The starting design is a 65-residue helical minibinder that lays its second and third helices against a response regulator receiver domain-containing protein from Sinomicrobium.

Target sequence: MSLKVLVIEDDVVFCRLLTKYLNNNQILTKDAQSAAQAREILAAEQFDFIITDYKLPDQDGLSVLEGIKDGPNKNAKTLLMSRFKEDDMVSRARELGVLDFVQKPIKPNELLVLLEKLK

Starting design: MIMKIRRFVRNVRRFRKKYKKYVTPSTEVQLELLILDIQKAKTDGQLDELRELFAMLMKLVKANQ

The two are predicted to dock like this:
């Protein structure tokens, strides 16, 4: 009955620490460090939430969310992590149905509260 | 295991104080996550992974000097 979450984040230290933290809080969490890696995982597994950084090394995180519309994660709830909200990014996120923005740097307890609220 | 956890947390907190002016807000969150993850560790292998992550964070902070 636990939430299943994919975290897409290229900062390896942050990604590992956040993933461990969420798993320690009974949220089944997998991670990806690139858009390509994320797409492989999303083709093979379903998630309740997808939390993606906007900046990724290969493509932006919104491009990953564009790709889920035709696969097993079309109904996943999506969150965008970003340091700043910009008009173009916000417009694209809204069109893709992103539920909320998580402003970086991310406070761990605030993320747990947000996931509980949105589940 | 309890003593190893307490010692590790103390070391992270001492590092935070010593290098406070070189720690960015982003790295502060990572150090907070590190402490929380250390406190939940159950095996020496888990602590070793966290020590590796701490070493990477220390290197990033010291690069800001």
């Amino acid at each position: 009955m636990s939430l299943k979450v994919l975290v897409i984040e290229d900062d390896v230290v942050f990604c590992r620490l956040l993933t461990k933290y969420l798993n320690n809080n009974q949220i089944l969490t997998k991670d990806a460090q690139s858009a390509a890696q994320a797409r492989e995982i999303l083709a093979a597994e379903q998630f309740d939430f997808i939390i993606t950084d906007y900046k990724l090394p290969d493509q932006d995180g919104l491009s990953v969310l564009e790709g889920i519309k035709d696969g097993p994660n079309k109904n996943a709830k999506t969150l965008l992590m970003s340091r700043f909200k910009e008009d173009d990014m916000v417009s694209r996120a809204r069109e893709l149905g992103v539920l909320d923005f998580v402003q970086k740097p991310i406070k761990p307890n605030e993320l747990l509260v947000l996931l509980e609220k949105l589940k | 295991m309890i003593m190893k956890i307490r010692r590790f947390v103390r070391n992270v907190r001492r590092f935070r104080k010593k290098y406070k002016k070189y720690v960015t807000p982003s790295t502060e969150v990572q150090l907070e996550l590190l402490i929380l993850d250390i406190q939940k560790a159950k095996t020496d292998g888990q602590l070793d992974e966290l020590r590796e992550l701490f070493a990477m964070l220390m290197k990033l902070v010291k690069a800001n000097q």

On binder helix 2, Leu33 nestles among target Phe14, Leu17, Leu18, Tyr21 and Pro108, while Val29 rests on the target loop at Pro105 and Ile106. Binder helix 3 covers target Val13, Arg16 and Leu17, and its Glu49 forms a salt bridge with target Lys20. All structures and binding outcomes here come from computational prediction, not measurement. Each mutant is built on and compared with the reference, the best design so far, and replacements are always in the binder.

The first mutant, P25E with E49D, is predicted to impair binding greatly. In the reference, Pro25 only grazes target Pro105, and Glu49 pairs with target Lys20. Aspartate keeps the charge but has less reach, while losing proline may loosen the start of helix 2. The mutant has no reliable pose to test either idea.

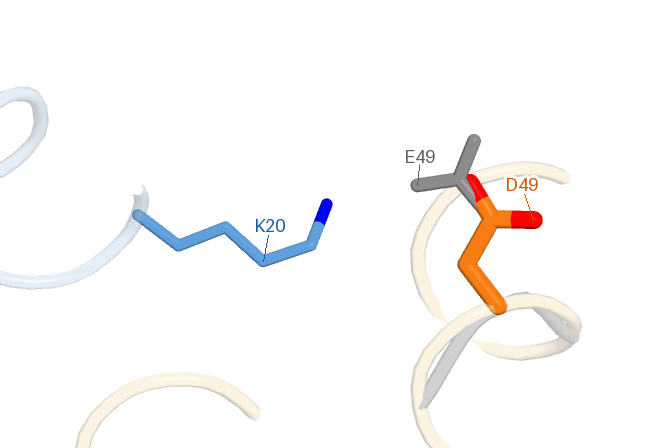
E49D laid onto the reference pose by target Lys20, with the old side chain gray, the new one orange and target residues blue. In every panel, a dashed line is a polar contact in that particular model; the discussion ignores those that don't recur across predictions.

With E49A and M56R, predicted binding is sharply reduced. Alanine cannot form the salt bridge to target Lys20, and arginine puts a charge where Met56 covered target Val13, near the positive Arg16. Either could be costly, though the mutant cannot be placed with confidence.

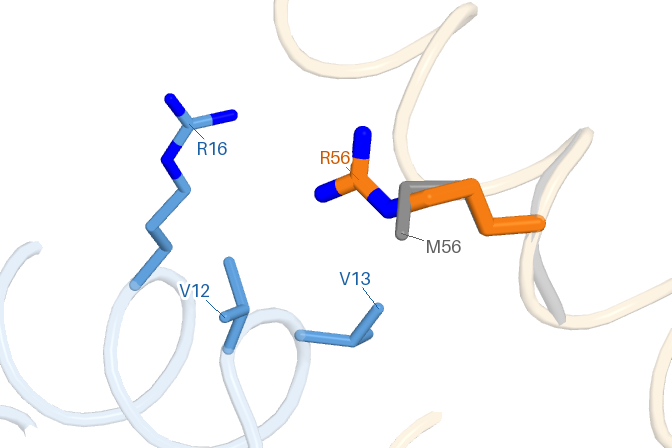
M56R laid onto the reference pose, with target Val12, Val13 and Arg16.

V29Q, L33R and D37E together are predicted to impair binding severely. Val29 and Leu33, which cover the target's hydrophobic patch, become polar and charged respectively, and the side chain lying against target Lys20 and Tyr21 grows longer. No dependable pose results, but burying arginine in place of Leu33 is a plausible cause.

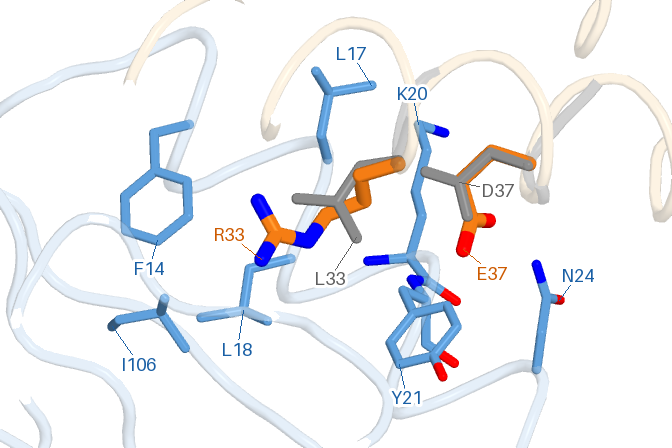
L33R and D37E laid onto the reference pose, with target Phe14, Leu17, Leu18, Lys20, Tyr21, Asn24 and Ile106.

Predicted binding also falls steeply for D37S, E49Y and L50I. All the original residues touch target Lys20, and Asp37 also hydrogen bonds to the backbone of target Tyr21. Removing both acids and reshaping the leucine may leave that lysine poorly accommodated, although the pose is too uncertain to show it.

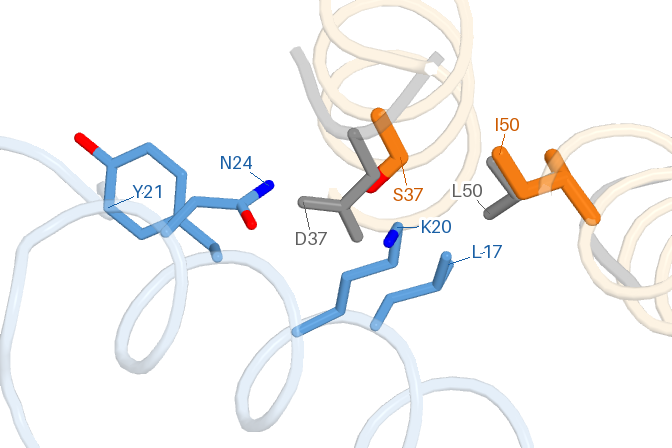
D37S and L50I, with target Leu17, Lys20, Tyr21 and Asn24.

S26D, L36N and D37N are predicted to improve binding greatly. Ser26 hardly reached target Pro105, whereas Asp26 makes a salt bridge with target Arg83. Asn36 lies on target Tyr21 as the leucine did. Asn37 keeps the contacts of Asp37 and adds hydrogen bonds to target Asn24 and the backbone of target Leu17, probably because an amide can donate as well as accept them. The shares of the gain cannot be separated, and all three replacements pass into the new reference.

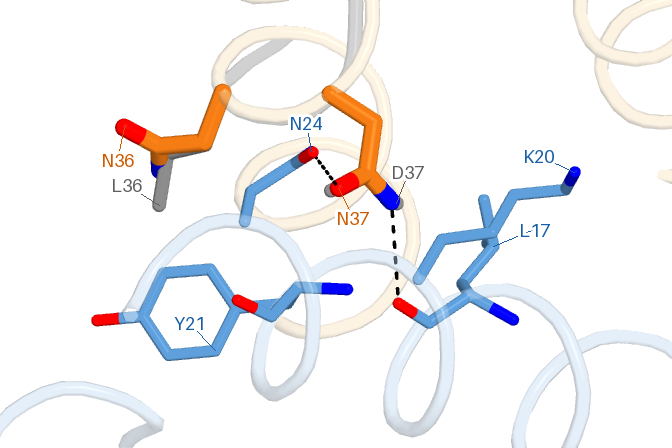
D37N and L36N, with target Leu17, Lys20, Tyr21 and Asn24.

Predicted binding is essentially unchanged by P25D, E49D and N64R, so the reference stays. Asp25 brushes target Pro105 as the proline did, Asp49 still pairs with target Lys20, and position 64 has no lasting target contact either way. The shorter acid therefore seems adequate here, suggesting that the first mutant suffered from Glu25 or from its less favorable background.

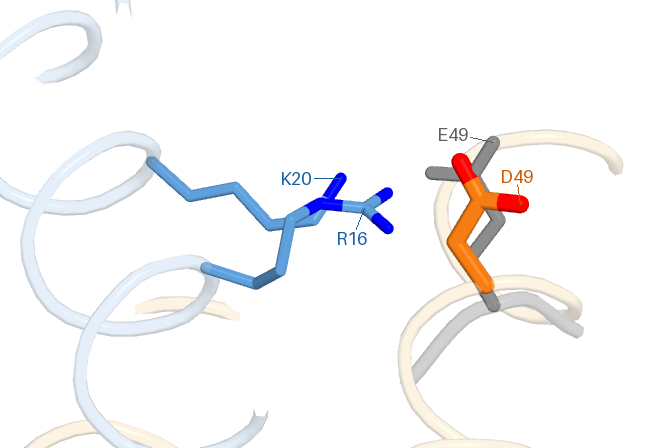
E49D, with target Arg16 and Lys20.

For P25I, E49L and L50Y, predicted binding is much reduced. Position 25 was marginal to the interface, but Leu49 removes the charge facing target Lys20, and Tyr50 brings a bulky ring to where leucine lay against it. Lost pairing and crowding are possible explanations, with no trustworthy pose to confirm them.

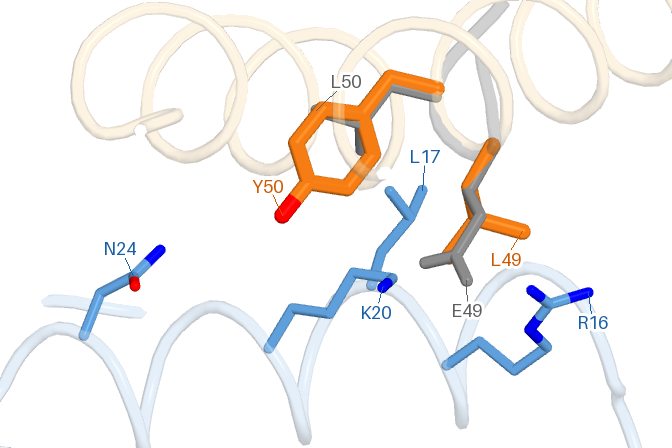
E49L and L50Y laid onto the reference pose, with target Arg16, Leu17, Lys20 and Asn24.

Q30L, L33F and K40Y are predicted to impair binding heavily. Leu30 still touches target Phe14 but lacks the hydrogen bond that Gln30 makes to target Asp11 in the reference. Phe33 keeps the leucine's partners and reaches target Lys107, and Tyr40 stays on target Asn24 while adding a hydrogen bond to target Asn25. However, binder Val29 leaves target Ile106 and Pro108, and Leu50 leaves target Lys20. The larger ring at 33 may be prying its neighbors away.

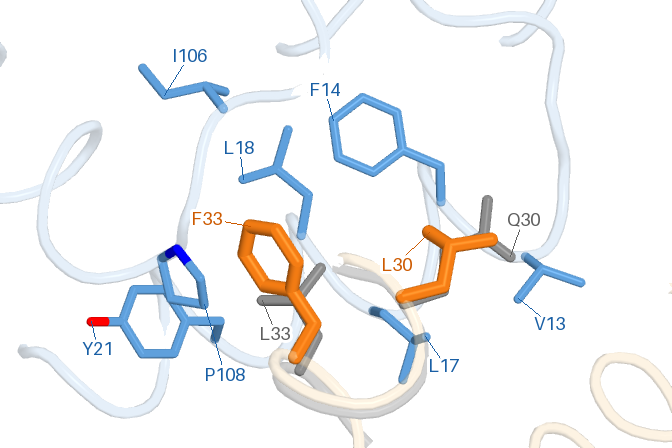
L33F and Q30L, with target Val13, Phe14, Leu17, Leu18, Tyr21, Ile106 and Pro108.

Combining N37Y with E49D brings a large drop in predicted binding. The mutant has no convincing pose, but Asp49 was tolerated earlier on this reference, which points to Tyr37. Its ring is unlikely to reproduce the compact hydrogen bonds of Asn37 to target Leu17, Tyr21 and Asn24.

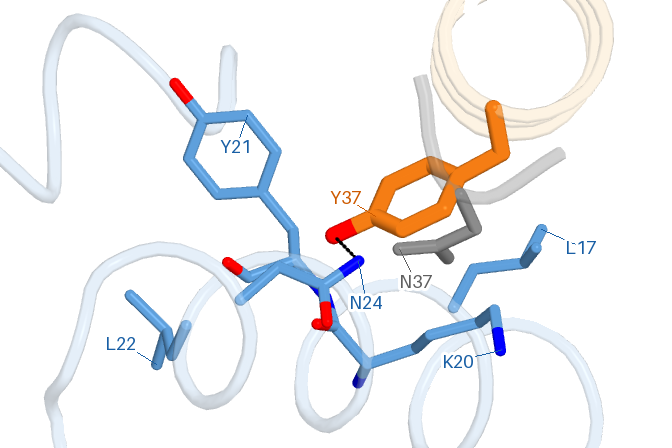
N37Y, with target Leu17, Lys20, Tyr21, Leu22 and Asn24.

V29I with N37K is likewise predicted to weaken binding greatly. Isoleucine adds bulk where Val29 meets target Pro105, Ile106 and Pro108, and lysine trades the amide for a long, positive side chain beside target Lys20. Repulsion and lost hydrogen bonds seem likely, but the pose is unresolved and Ile29 may contribute.

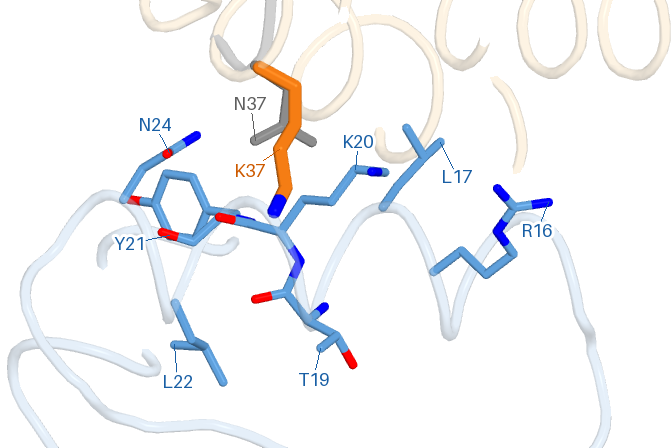
N37K laid onto the reference pose, with target Arg16, Leu17, Thr19, Lys20, Tyr21, Leu22 and Asn24.

Under Q30L and L50M, predicted binding is strongly reduced. Leu30 touches target Phe14 and Leu17 but again gives up the bond to target Asp11. Met50 only skims target Leu17, whereas Leu50 lay against target Lys20. Binder Glu49 also loses its salt bridge to that lysine, and a new one between binder Glu52 and target Arg16 apparently does not compensate.

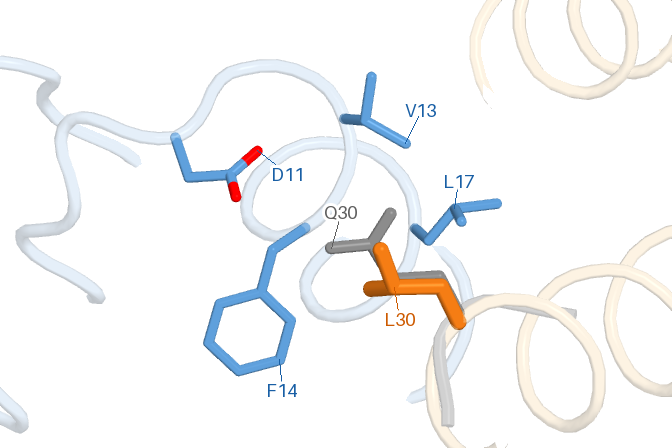
Q30L, with target Asp11, Val13, Phe14 and Leu17.

L33W, E49Q and L50I are predicted to impair binding by a wide margin. The binder shifts, and Trp33 lies on target Tyr21, Lys107, Pro108 and Asn109, away from the leucine's partners Phe14, Leu17 and Leu18. Neither Gln49 nor Ile50 holds target Lys20. Binder Asp26 gains a salt bridge with target Lys104 but comes close to the like-charged target Asp11. Tryptophan may simply be too large for the pocket.

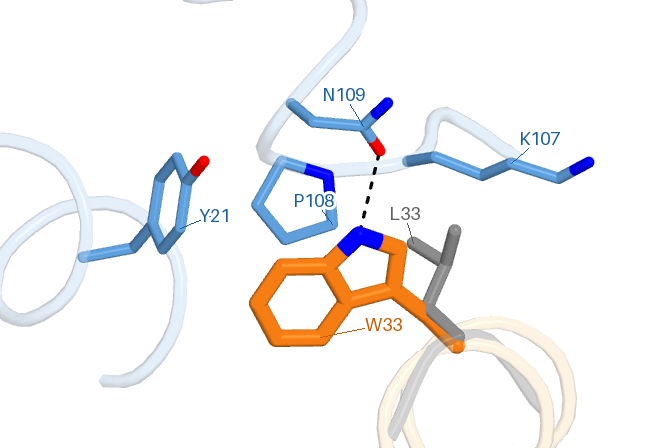
L33W with the old binder laid onto the new pose, showing target Tyr21, Lys107, Pro108 and Asn109.

Predicted binding is far lower with P25W and L33W. Large rings replace both the proline near target Pro105 and the central leucine, and no credible pose emerges. This fits poor tolerance of bulk at 33, though Trp25 cannot be ruled out.

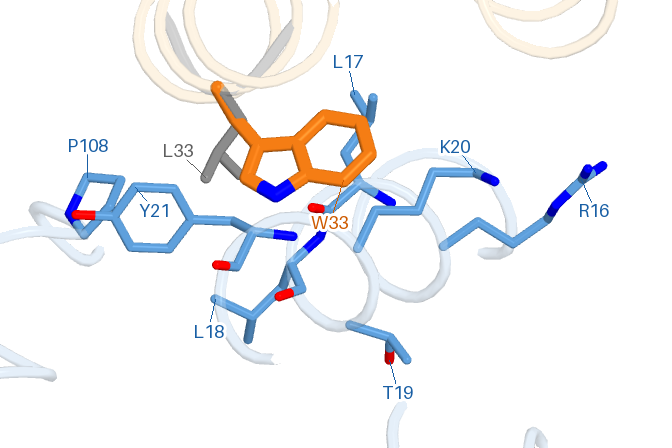
L33W laid onto the reference pose, with target Arg16, Leu17, Leu18, Thr19, Lys20, Tyr21 and Pro108.

With Q30K and E32Y, predicted binding is improved. Lys30 turns the hydrogen bond with target Asp11 into a salt bridge while staying against target Phe14. Glu32 had no consistent contact, whereas Tyr32 rests on target Pro108, a pairing that suits aromatic rings. Binder Val29 also gains target Phe14, and Leu53 trades target Val13 for Lys20. Either replacement may account for the gain, and both are carried into the new reference.

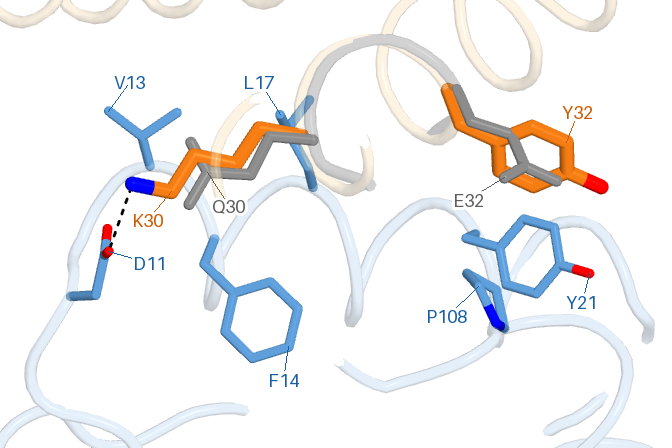
Q30K and E32Y, with target Asp11, Val13, Phe14, Leu17, Tyr21 and Pro108.

D26I, V29Q and L57I are predicted to impair binding. Ile26 touches target Pro105 but forfeits the salt bridge with target Arg83. Gln29 hydrogen bonds to the backbone of target Ile106 yet loses the valine's contact with Pro108, and Ile57 sits more closely on target Val13 than the leucine did. The lost charge pair and a polar group on a hydrophobic surface probably outweigh these additions.

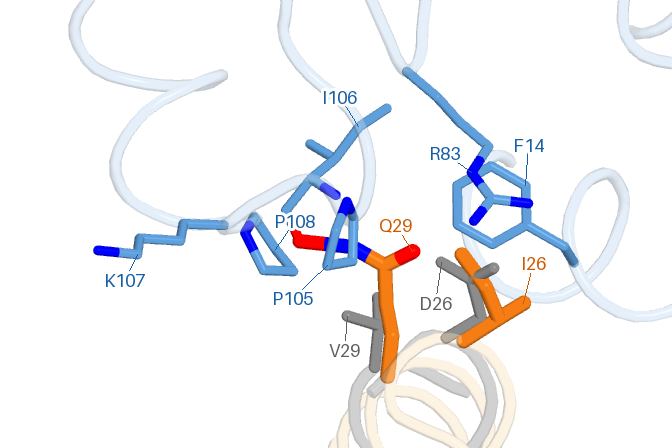
V29Q and D26I, with target Phe14, Arg83, Pro105, Ile106, Lys107 and Pro108.

L33F with L60D reduces predicted binding substantially. Phe33 keeps the leucine's partners, but binder Val29 loses target Phe14, Ile106 and Pro108, echoing the earlier Phe33 mutant. Asp60 drops the faint contact of Leu60 with target Val13 and could also disturb the binder's own packing, so the ring is not necessarily the only cause.

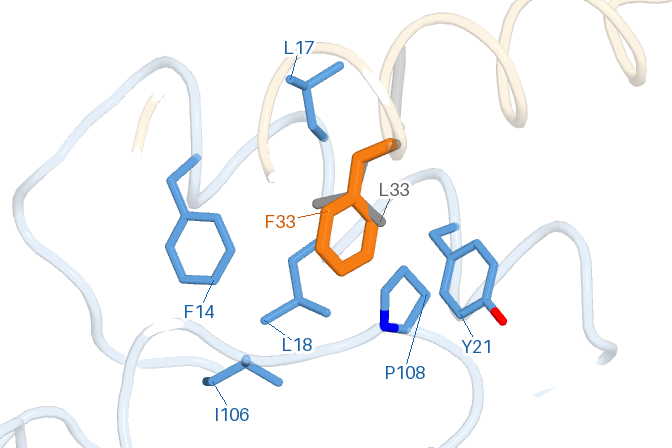
L33F, with target Phe14, Leu17, Leu18, Tyr21, Ile106 and Pro108.

The best design overall carries S26D, Q30K, E32Y, L36N and D37N. Its interface is modelled with confidence, and its predicted binding is much improved over the start.

Final design: MIMKIRRFVRNVRRFRKKYKKYVTPDTEVKLYLLINNIQKAKTDGQLDELRELFAMLMKLVKANQ

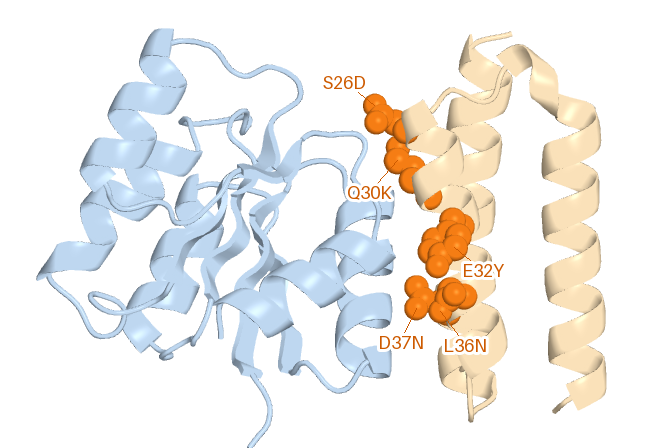
The whole final complex, with the target pale blue, the binder pale orange and side chains that differ from the start as orange spheres.

Against this target, the predictions favor a snug hydrophobic center with polar partners around it. The center is binder Leu33, among target Phe14, Leu17, Leu18, Tyr21 and Pro108, supported by a small Val29 on the Pro105 loop and Tyr32 on Pro108. Binder Leu50, Leu53 and Met56 cover the target helix from Val13 to Lys20. Around these, the favored residues are an acid at 26 for target Arg83, lysine at 30 for target Asp11, asparagine at 37 for target Asn24 and the nearby backbone, and either acid at 49 for target Lys20. Since replacements were tested in groups, these preferences are inferences. The predictions argue against aromatic or charged residues at 33, long or bulky ones at 37, and giving up the polar partners at 26, 30 and 49 for extra hydrophobic contact.